# A minibinder interface with a Bacillota Hpt domain-containing protein

Target sequence: MDKMVLVDAGIDYDGGLKRCLNDTSLYERVLCKFPGDKSYSKIVEALESADAKAAFEAAHTLKGVSANLGLTDLYDSVFPLVEELRNASDTGGAAPLMPSVTSNYERVIKALEAAQ

Starting binder sequence: SKELIKKIEKVFEKIEEALEEIKKNKKSKPEDLDSFEEKADNLKTVFEVIKEEKDAEIREKKLKEILEEAEIFLEELEDYKKSQ

In silico complex, binder last:
């Protein structure tokens, strides 16, 4: 994969590599599984259903996946979403946070497709 | 490598047990638990990808590496429990 394409998309390649036994092939295989992760779509679905608990759980999962893969820009946008939804009784506070989450998520997906 | 996979699975079972104890302990900080759960999830994901490796020699080598990492992590969790 093209490391510079990934770095430009807000991916801390060296940090993610470290978490995958410093094995480039292994890290890139783990990265390529990210488009199959359902956490982002579950956030969207939970917000559409006004289900704050489901939204929190999905956001918390996406945050953890982002941390493990070195998706730093996505992580930074998901972190405040997780805290907004933690113990929330409604989902209203999530709306202003979602544009950054969506933008960073889509940027990661495009970069992974372009990096092959 | 079936035996090695079973050994790794046993270590993950112990990791899950340790995480449940940490989760139930009210002295545990949420950020510490988040960090531990993230590392456990990372090790599991890496393990699953290693199992899909078609080159048997590479797969066996990486299974030994992930076993060592999992054992070190389990020891870290046990030490955290003792510090509480």

The site on this Hpt domain-containing protein is mostly helical. It includes a hydrophobic patch (Leu21, Leu26, Val30) bordered by Asp23, Arg29 and Lys33, along with Arg19, Asn68, Gly64 and a polar group of His60, Lys63 and Arg86. The 84-residue binder meets it mainly through helix 2, with additional contacts from helix 3.

All structures and binding effects here are predictions, as none of these binders has been made or tested. Edits always refer to binder residues, and each mutant is built on and compared with the baseline, the best design up to that point.

## Helix 2 and the patch around target Leu26

Ile50→Leu/Glu53→Arg leaves the modelled likelihood of binding about the same. Leu50 only grazes target Leu26, which Ile50 rested against, and Arg53 pairs with target Asp23 where Glu53 paired with Arg29. Binder Glu52 and Lys62 lose their salt bridges, while Val46 and Lys62 reach target Leu21. Gains and losses may cancel, and the baseline stays.

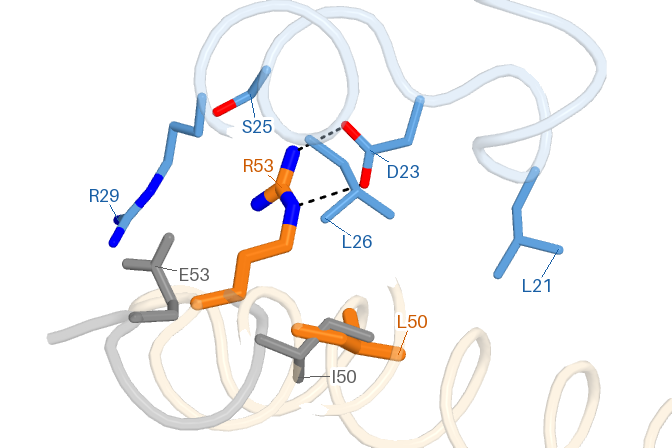
Ile50→Leu and Glu53→Arg near target Asp23, Leu26 and Arg29, with old side chains gray, new ones orange and target residues blue. Here and below, any dashes link polar atoms that lie close in one sampled model; the discussion ignores those that don't recur across predictions.

Asn42→Ala/Ile50→Lys is far less likely to bind, by the model, which cannot place it reliably on the target. Alanine cannot make Asn42's hydrogen bond to the backbone of target Arg19, and lysine brings a charge to the hydrophobic contact with Leu26. Either could be responsible.

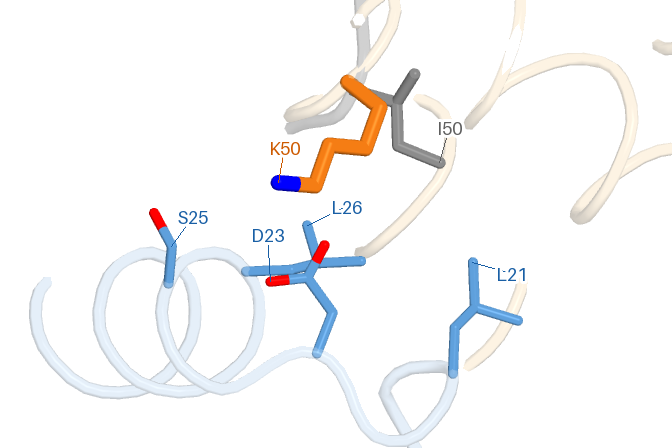
Ile50→Lys near target Asp23 and Leu26, with the mutant laid onto the baseline's pose.

With Asn42→Gln/Ile50→Asp, predicted binding is again far less likely and the pose is uncertain. Glutamine keeps the amide, but its extra length may misalign it with the target's Arg19 backbone. Aspartate would be costly to shield from water beside target Leu26.

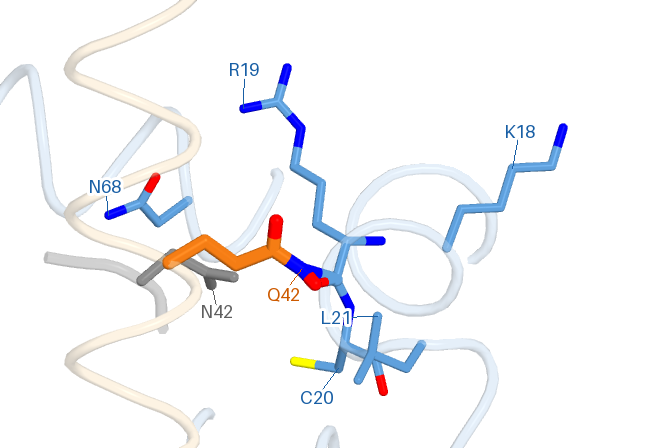
Asn42→Gln beside target Arg19, Cys20 and Asn68.

## Helix 3 at target Leu21 and Asp23, and helix 2 at Gly64

The model rates Lys39→Arg/Glu69→Tyr less likely to bind. Neither residue at 39 holds a lasting contact with the target, and Tyr69 lies against target Leu21 as Glu69 did. Binder Val46 loses contact with target Cys20, but the contacts offer little further explanation.

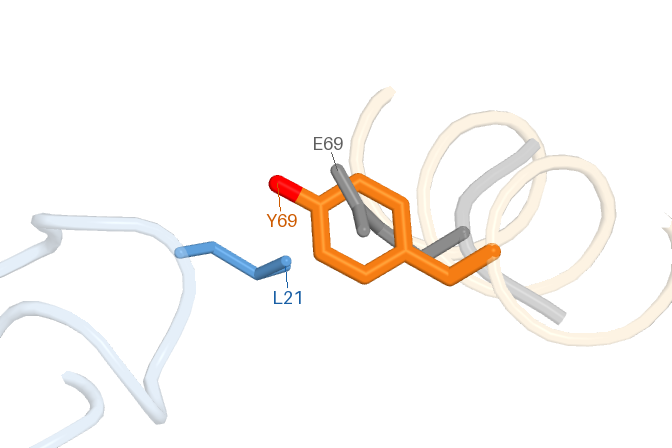
Glu69→Tyr beside target Leu21.

Lys62→Tyr/Ile66→Leu makes no appreciable difference to the prediction. Tyr62 stays against target Asp23 and replaces lysine's salt bridge with a hydrogen bond, which may be adequate compensation. Position 66 only brushes target Leu21 with either side chain. Neither edit is kept.

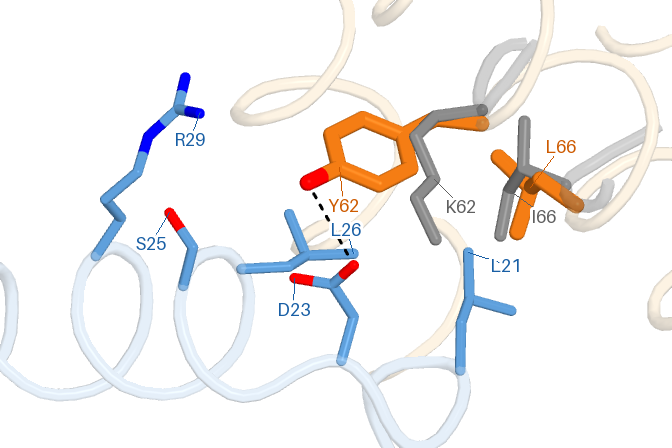
Lys62→Tyr and Ile66→Leu near target Leu21, Asp23 and Leu26.

Glu38→Tyr/Lys62→Ile makes binding much less likely in the model, leaving no trustworthy pose. In the baseline, Glu38 lies over target Gly64 and hydrogen-bonds to Asn68 through a backbone contact. A bulky neutral ring may suit that close approach poorly, and isoleucine cannot form a salt bridge or hydrogen bond with the side chain of target Asp23.

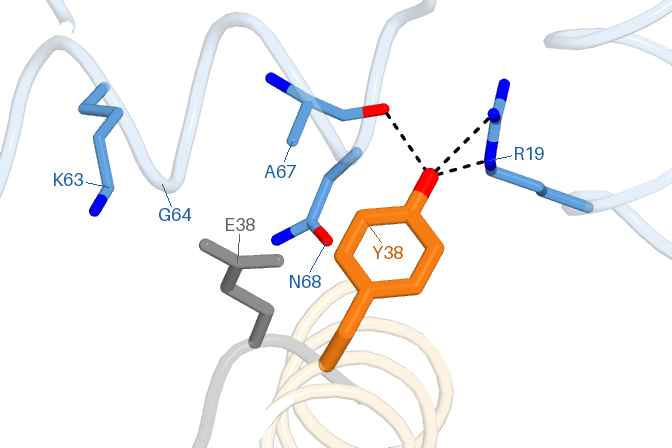
Glu38→Tyr near target Lys63, Gly64 and Asn68.

For Glu38→Arg/Glu65→Pro, the computed likelihood of binding falls sharply. Arg38 keeps the backbone bond with target Asn68 but leaves Gly64, and puts a positive charge near Lys63. Pro65 and binder Ile66 settle against target Leu21, although proline may strain helix 3. Binder Lys62 gains a hydrogen bond to target Ser25 but fits less closely against Asp23, and Val46 loses target Cys20.

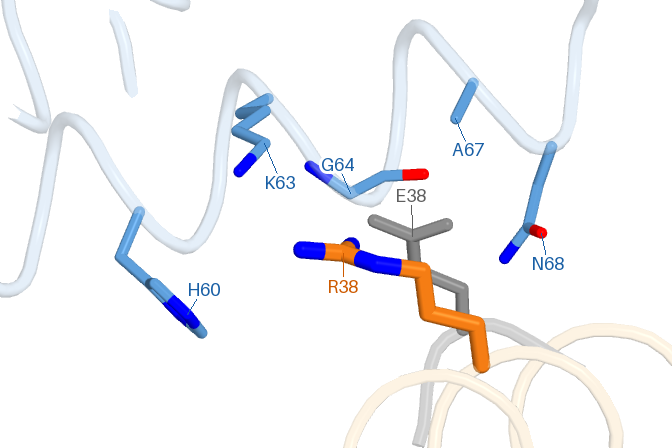
Glu38→Arg near target His60, Lys63, Gly64 and Asn68.

Lys62→Arg/Ile66→Leu is more likely to bind, by the model, and becomes the baseline. Arg62 retains the salt bridge to target Asp23, adds a hydrogen bond to Ser25 and lies against Leu26, a combination suited to its long chain and broad guanidinium group. Leu66 still only skims target Leu21. It was also present in the Tyr62 mutant that changed little, which points to arginine as the useful edit.

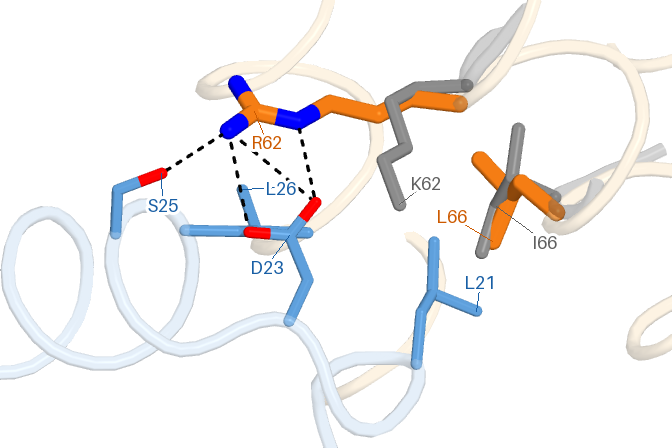
Lys62→Arg and Ile66→Leu near target Leu21, Asp23, Ser25 and Leu26.

Glu38→Thr/Val49→Tyr is predicted to be far less likely to bind, and its placement is unreliable. Val49 nestles among target Leu26, Val30 and Lys33, where tyrosine may be too large. Threonine removes the negative charge at 38, and its branched side chain is less favorable in a helix. The two effects cannot be separated.

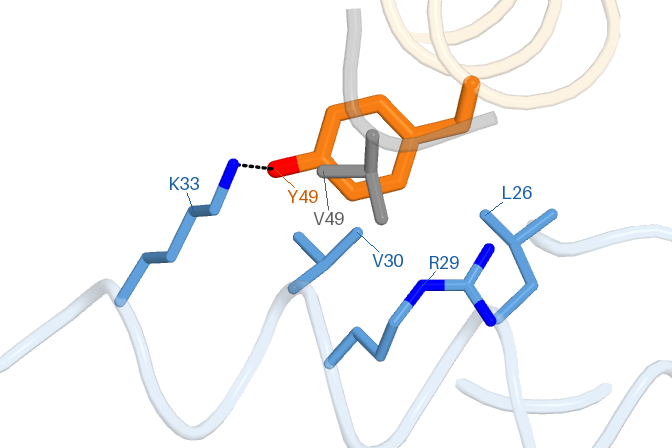
Val49→Tyr among target Leu26, Arg29, Val30 and Lys33.

Glu38→Leu/Arg62→Tyr lowers the modelled chance of binding. Leu38 keeps the contacts with target Gly64 and Asn68 and adds Ala67, but carries no charge. Tyr62 hydrogen-bonds to target Asp23 and touches Leu26, giving up arginine's salt bridge and its bond to Ser25. Binder Glu52 also loses a salt bridge to target Arg29. The added nonpolar contact apparently does not cover these losses.

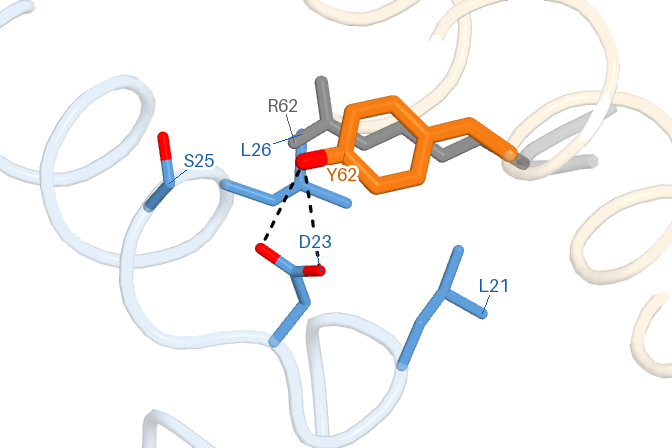
Arg62→Tyr near target Asp23, Ser25 and Leu26.

## Target Arg19, Asn68 and Arg86, and the neighboring contacts

Pro30→His/Asn42→His raises the predicted likelihood of binding, and both edits join the baseline. His30 rests against target Arg86, whereas proline made no consistent contact. His42 preserves the hydrogen bond to the target's Arg19 backbone and the contact with Asn68, as its ring can donate a hydrogen bond much like an amide. Binder Asp34 also closes against target His60. Either edit may account for the gain.

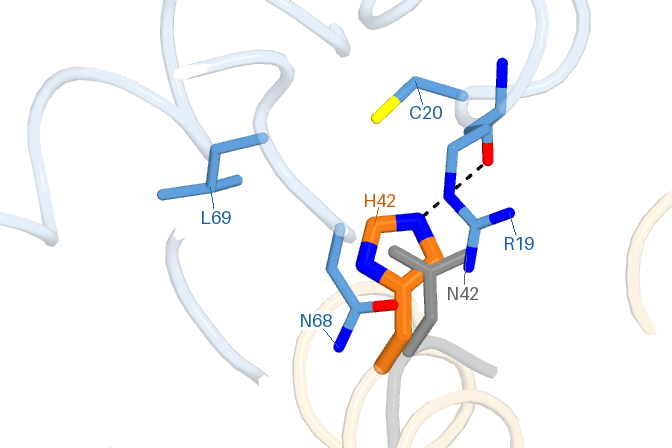
Asn42→His between target Arg19 and Asn68.

Arg62→Leu/Leu66→Val is less likely to bind according to the model. Leu62 touches target Leu21 and Asp23 but loses the salt bridge, the Ser25 hydrogen bond and the Leu26 contact. Val66 remains marginal at target Leu21. Binder His30 gains a hydrogen bond to target Arg86, but the polar losses at 62 probably weigh more.

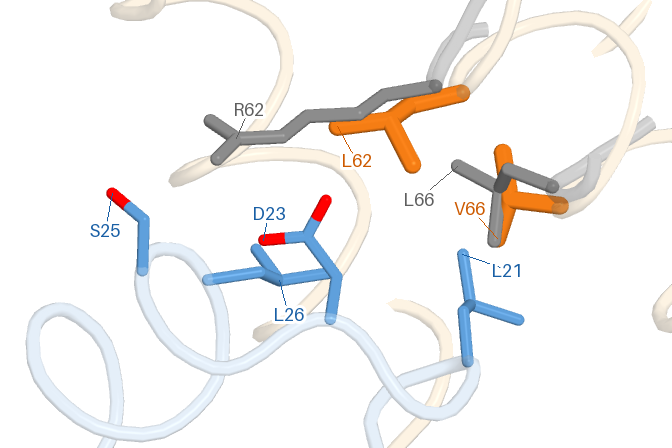
Arg62→Leu and Leu66→Val near target Leu21, Asp23, Ser25 and Leu26.

The prediction for His30→Asp/His42→Phe is also a lower chance of binding. Asp30 makes no stable contact, despite having the opposite charge to target Arg86. Phe42 spreads across target Arg19, Cys20, Val30, Asn68 and Leu69 but cannot hydrogen-bond to the Arg19 backbone. Broader contact may be a poor exchange for that bond, though the edit at 30 could also explain the drop.

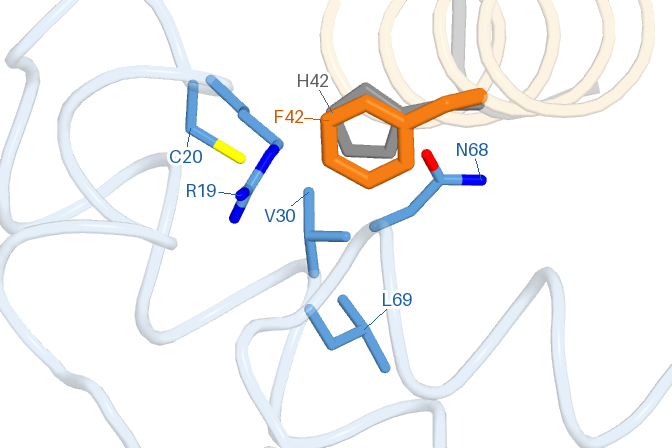
His42→Phe among target Arg19, Cys20, Val30, Asn68 and Leu69.

His42→Gly/Val49→Leu leaves the binder far less likely to bind in the model. Glycine loses the bond to target Arg19, scarcely reaches Asn68 and may loosen the helix. Leu49 gains a backbone hydrogen bond with target Arg29 but loses Lys33. Binder Ile50, Glu52 and Arg62 lose their links to target Leu26, Lys33 and Ser25, respectively, and Asp34 comes close to the like-charged target Glu83. New contacts from binder His30 to Glu83 and Val46 to Cys20 evidently do not compensate.

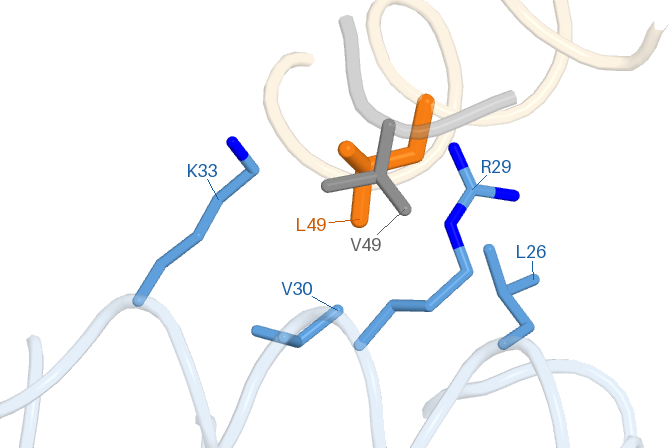
Val49→Leu near target Leu26, Arg29, Val30 and Lys33.

## The middle of helix 2 and the interface rim

Glu38→Asp/Thr45→Phe is more likely to bind, by the model, and is carried forward. Asp38 keeps the negative charge and the contacts with target Gly64 and Asn68, though it lacks the salt bridge that Glu38 makes to Lys63 in the preceding baseline. Thr45 hardly reached target Val30, while Phe45 covers both Val30 and Lys33. Filling that space is a plausible source of the gain, but neither edit is tested alone.

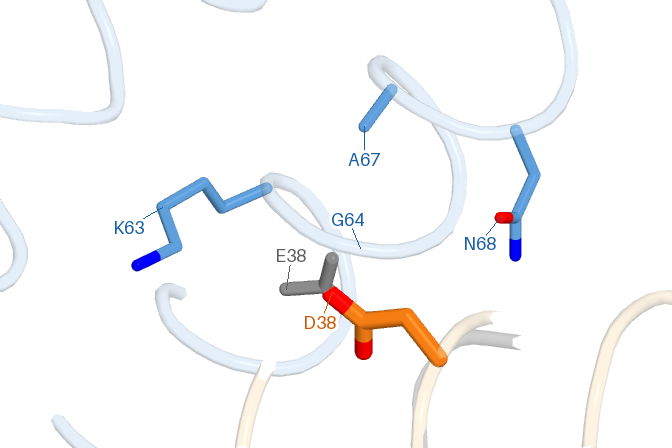
Glu38→Asp near target Lys63, Gly64 and Asn68.

With Glu31→Gln/Glu65→Ala, the modelled likelihood of binding is essentially unchanged, so the baseline stands. Position 31 has no persistent target contact in either form. Ala65 touches target Leu21 as Glu65 did, suggesting that this contact does not need the carboxylate.

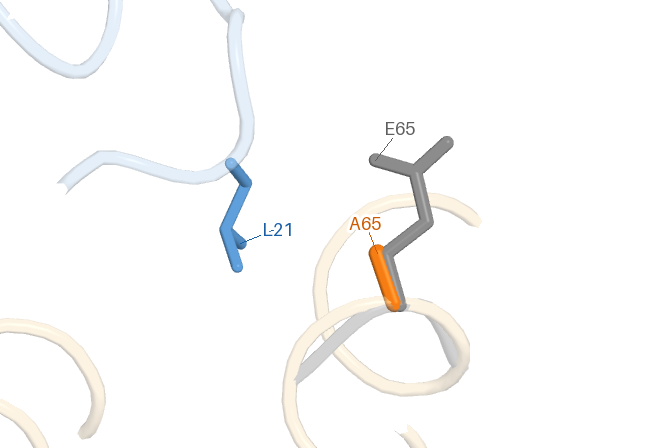
Glu65→Ala beside target Leu21.

## The complete interface

The best design carries Pro30→His/Glu38→Asp/Asn42→His/Thr45→Phe/Lys62→Arg/Ile66→Leu. The model places it confidently and rates it far more likely to bind than the starting binder.

Final binder sequence: SKELIKKIEKVFEKIEEALEEIKKNKKSKHEDLDSFEDKADHLKFVFEVIKEEKDAEIREKRLKELLEEAEIFLEELEDYKKSQ

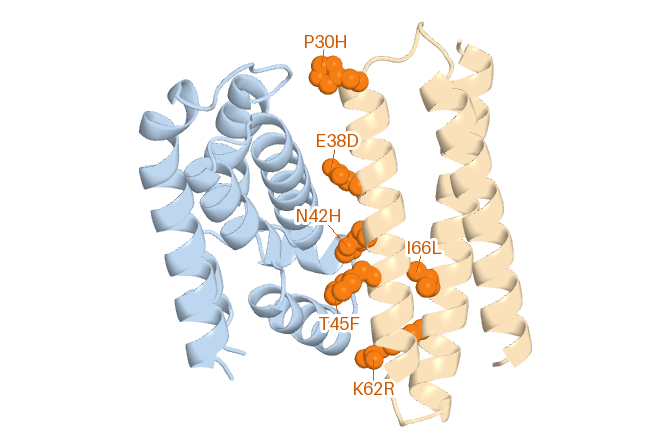
The whole final complex, with the target pale blue, the binder pale orange and side chains that differ from the start as orange spheres.

Because edits come in pairs, the preferences at single positions are inferences. The predictions favor a hydrophobic face on binder helix 2, with Phe45, a compact Val49 and an aliphatic residue at 50 covering target Leu26, Val30 and the side of Lys33. At binder position 42 they favor histidine or asparagine, which hydrogen-bond to the target's Arg19 backbone while touching Asn68. At 38 they favor an acidic residue over target Gly64, and at 62 an arginine that joins target Asp23, Ser25 and Leu26.

Around this core, binder His30 and Asp34 meet target Arg86, Asp34 also bonds to His60, and binder Glu52 pairs with target Arg29 and Lys33. The predictions argue against a charge at binder position 50, larger side chains at 49, nonacidic residues at 38, purely nonpolar ones at 62 and proline at 65. At 42, they disfavor giving up the hydrogen bond to the target backbone, even for a side chain that covers more surface.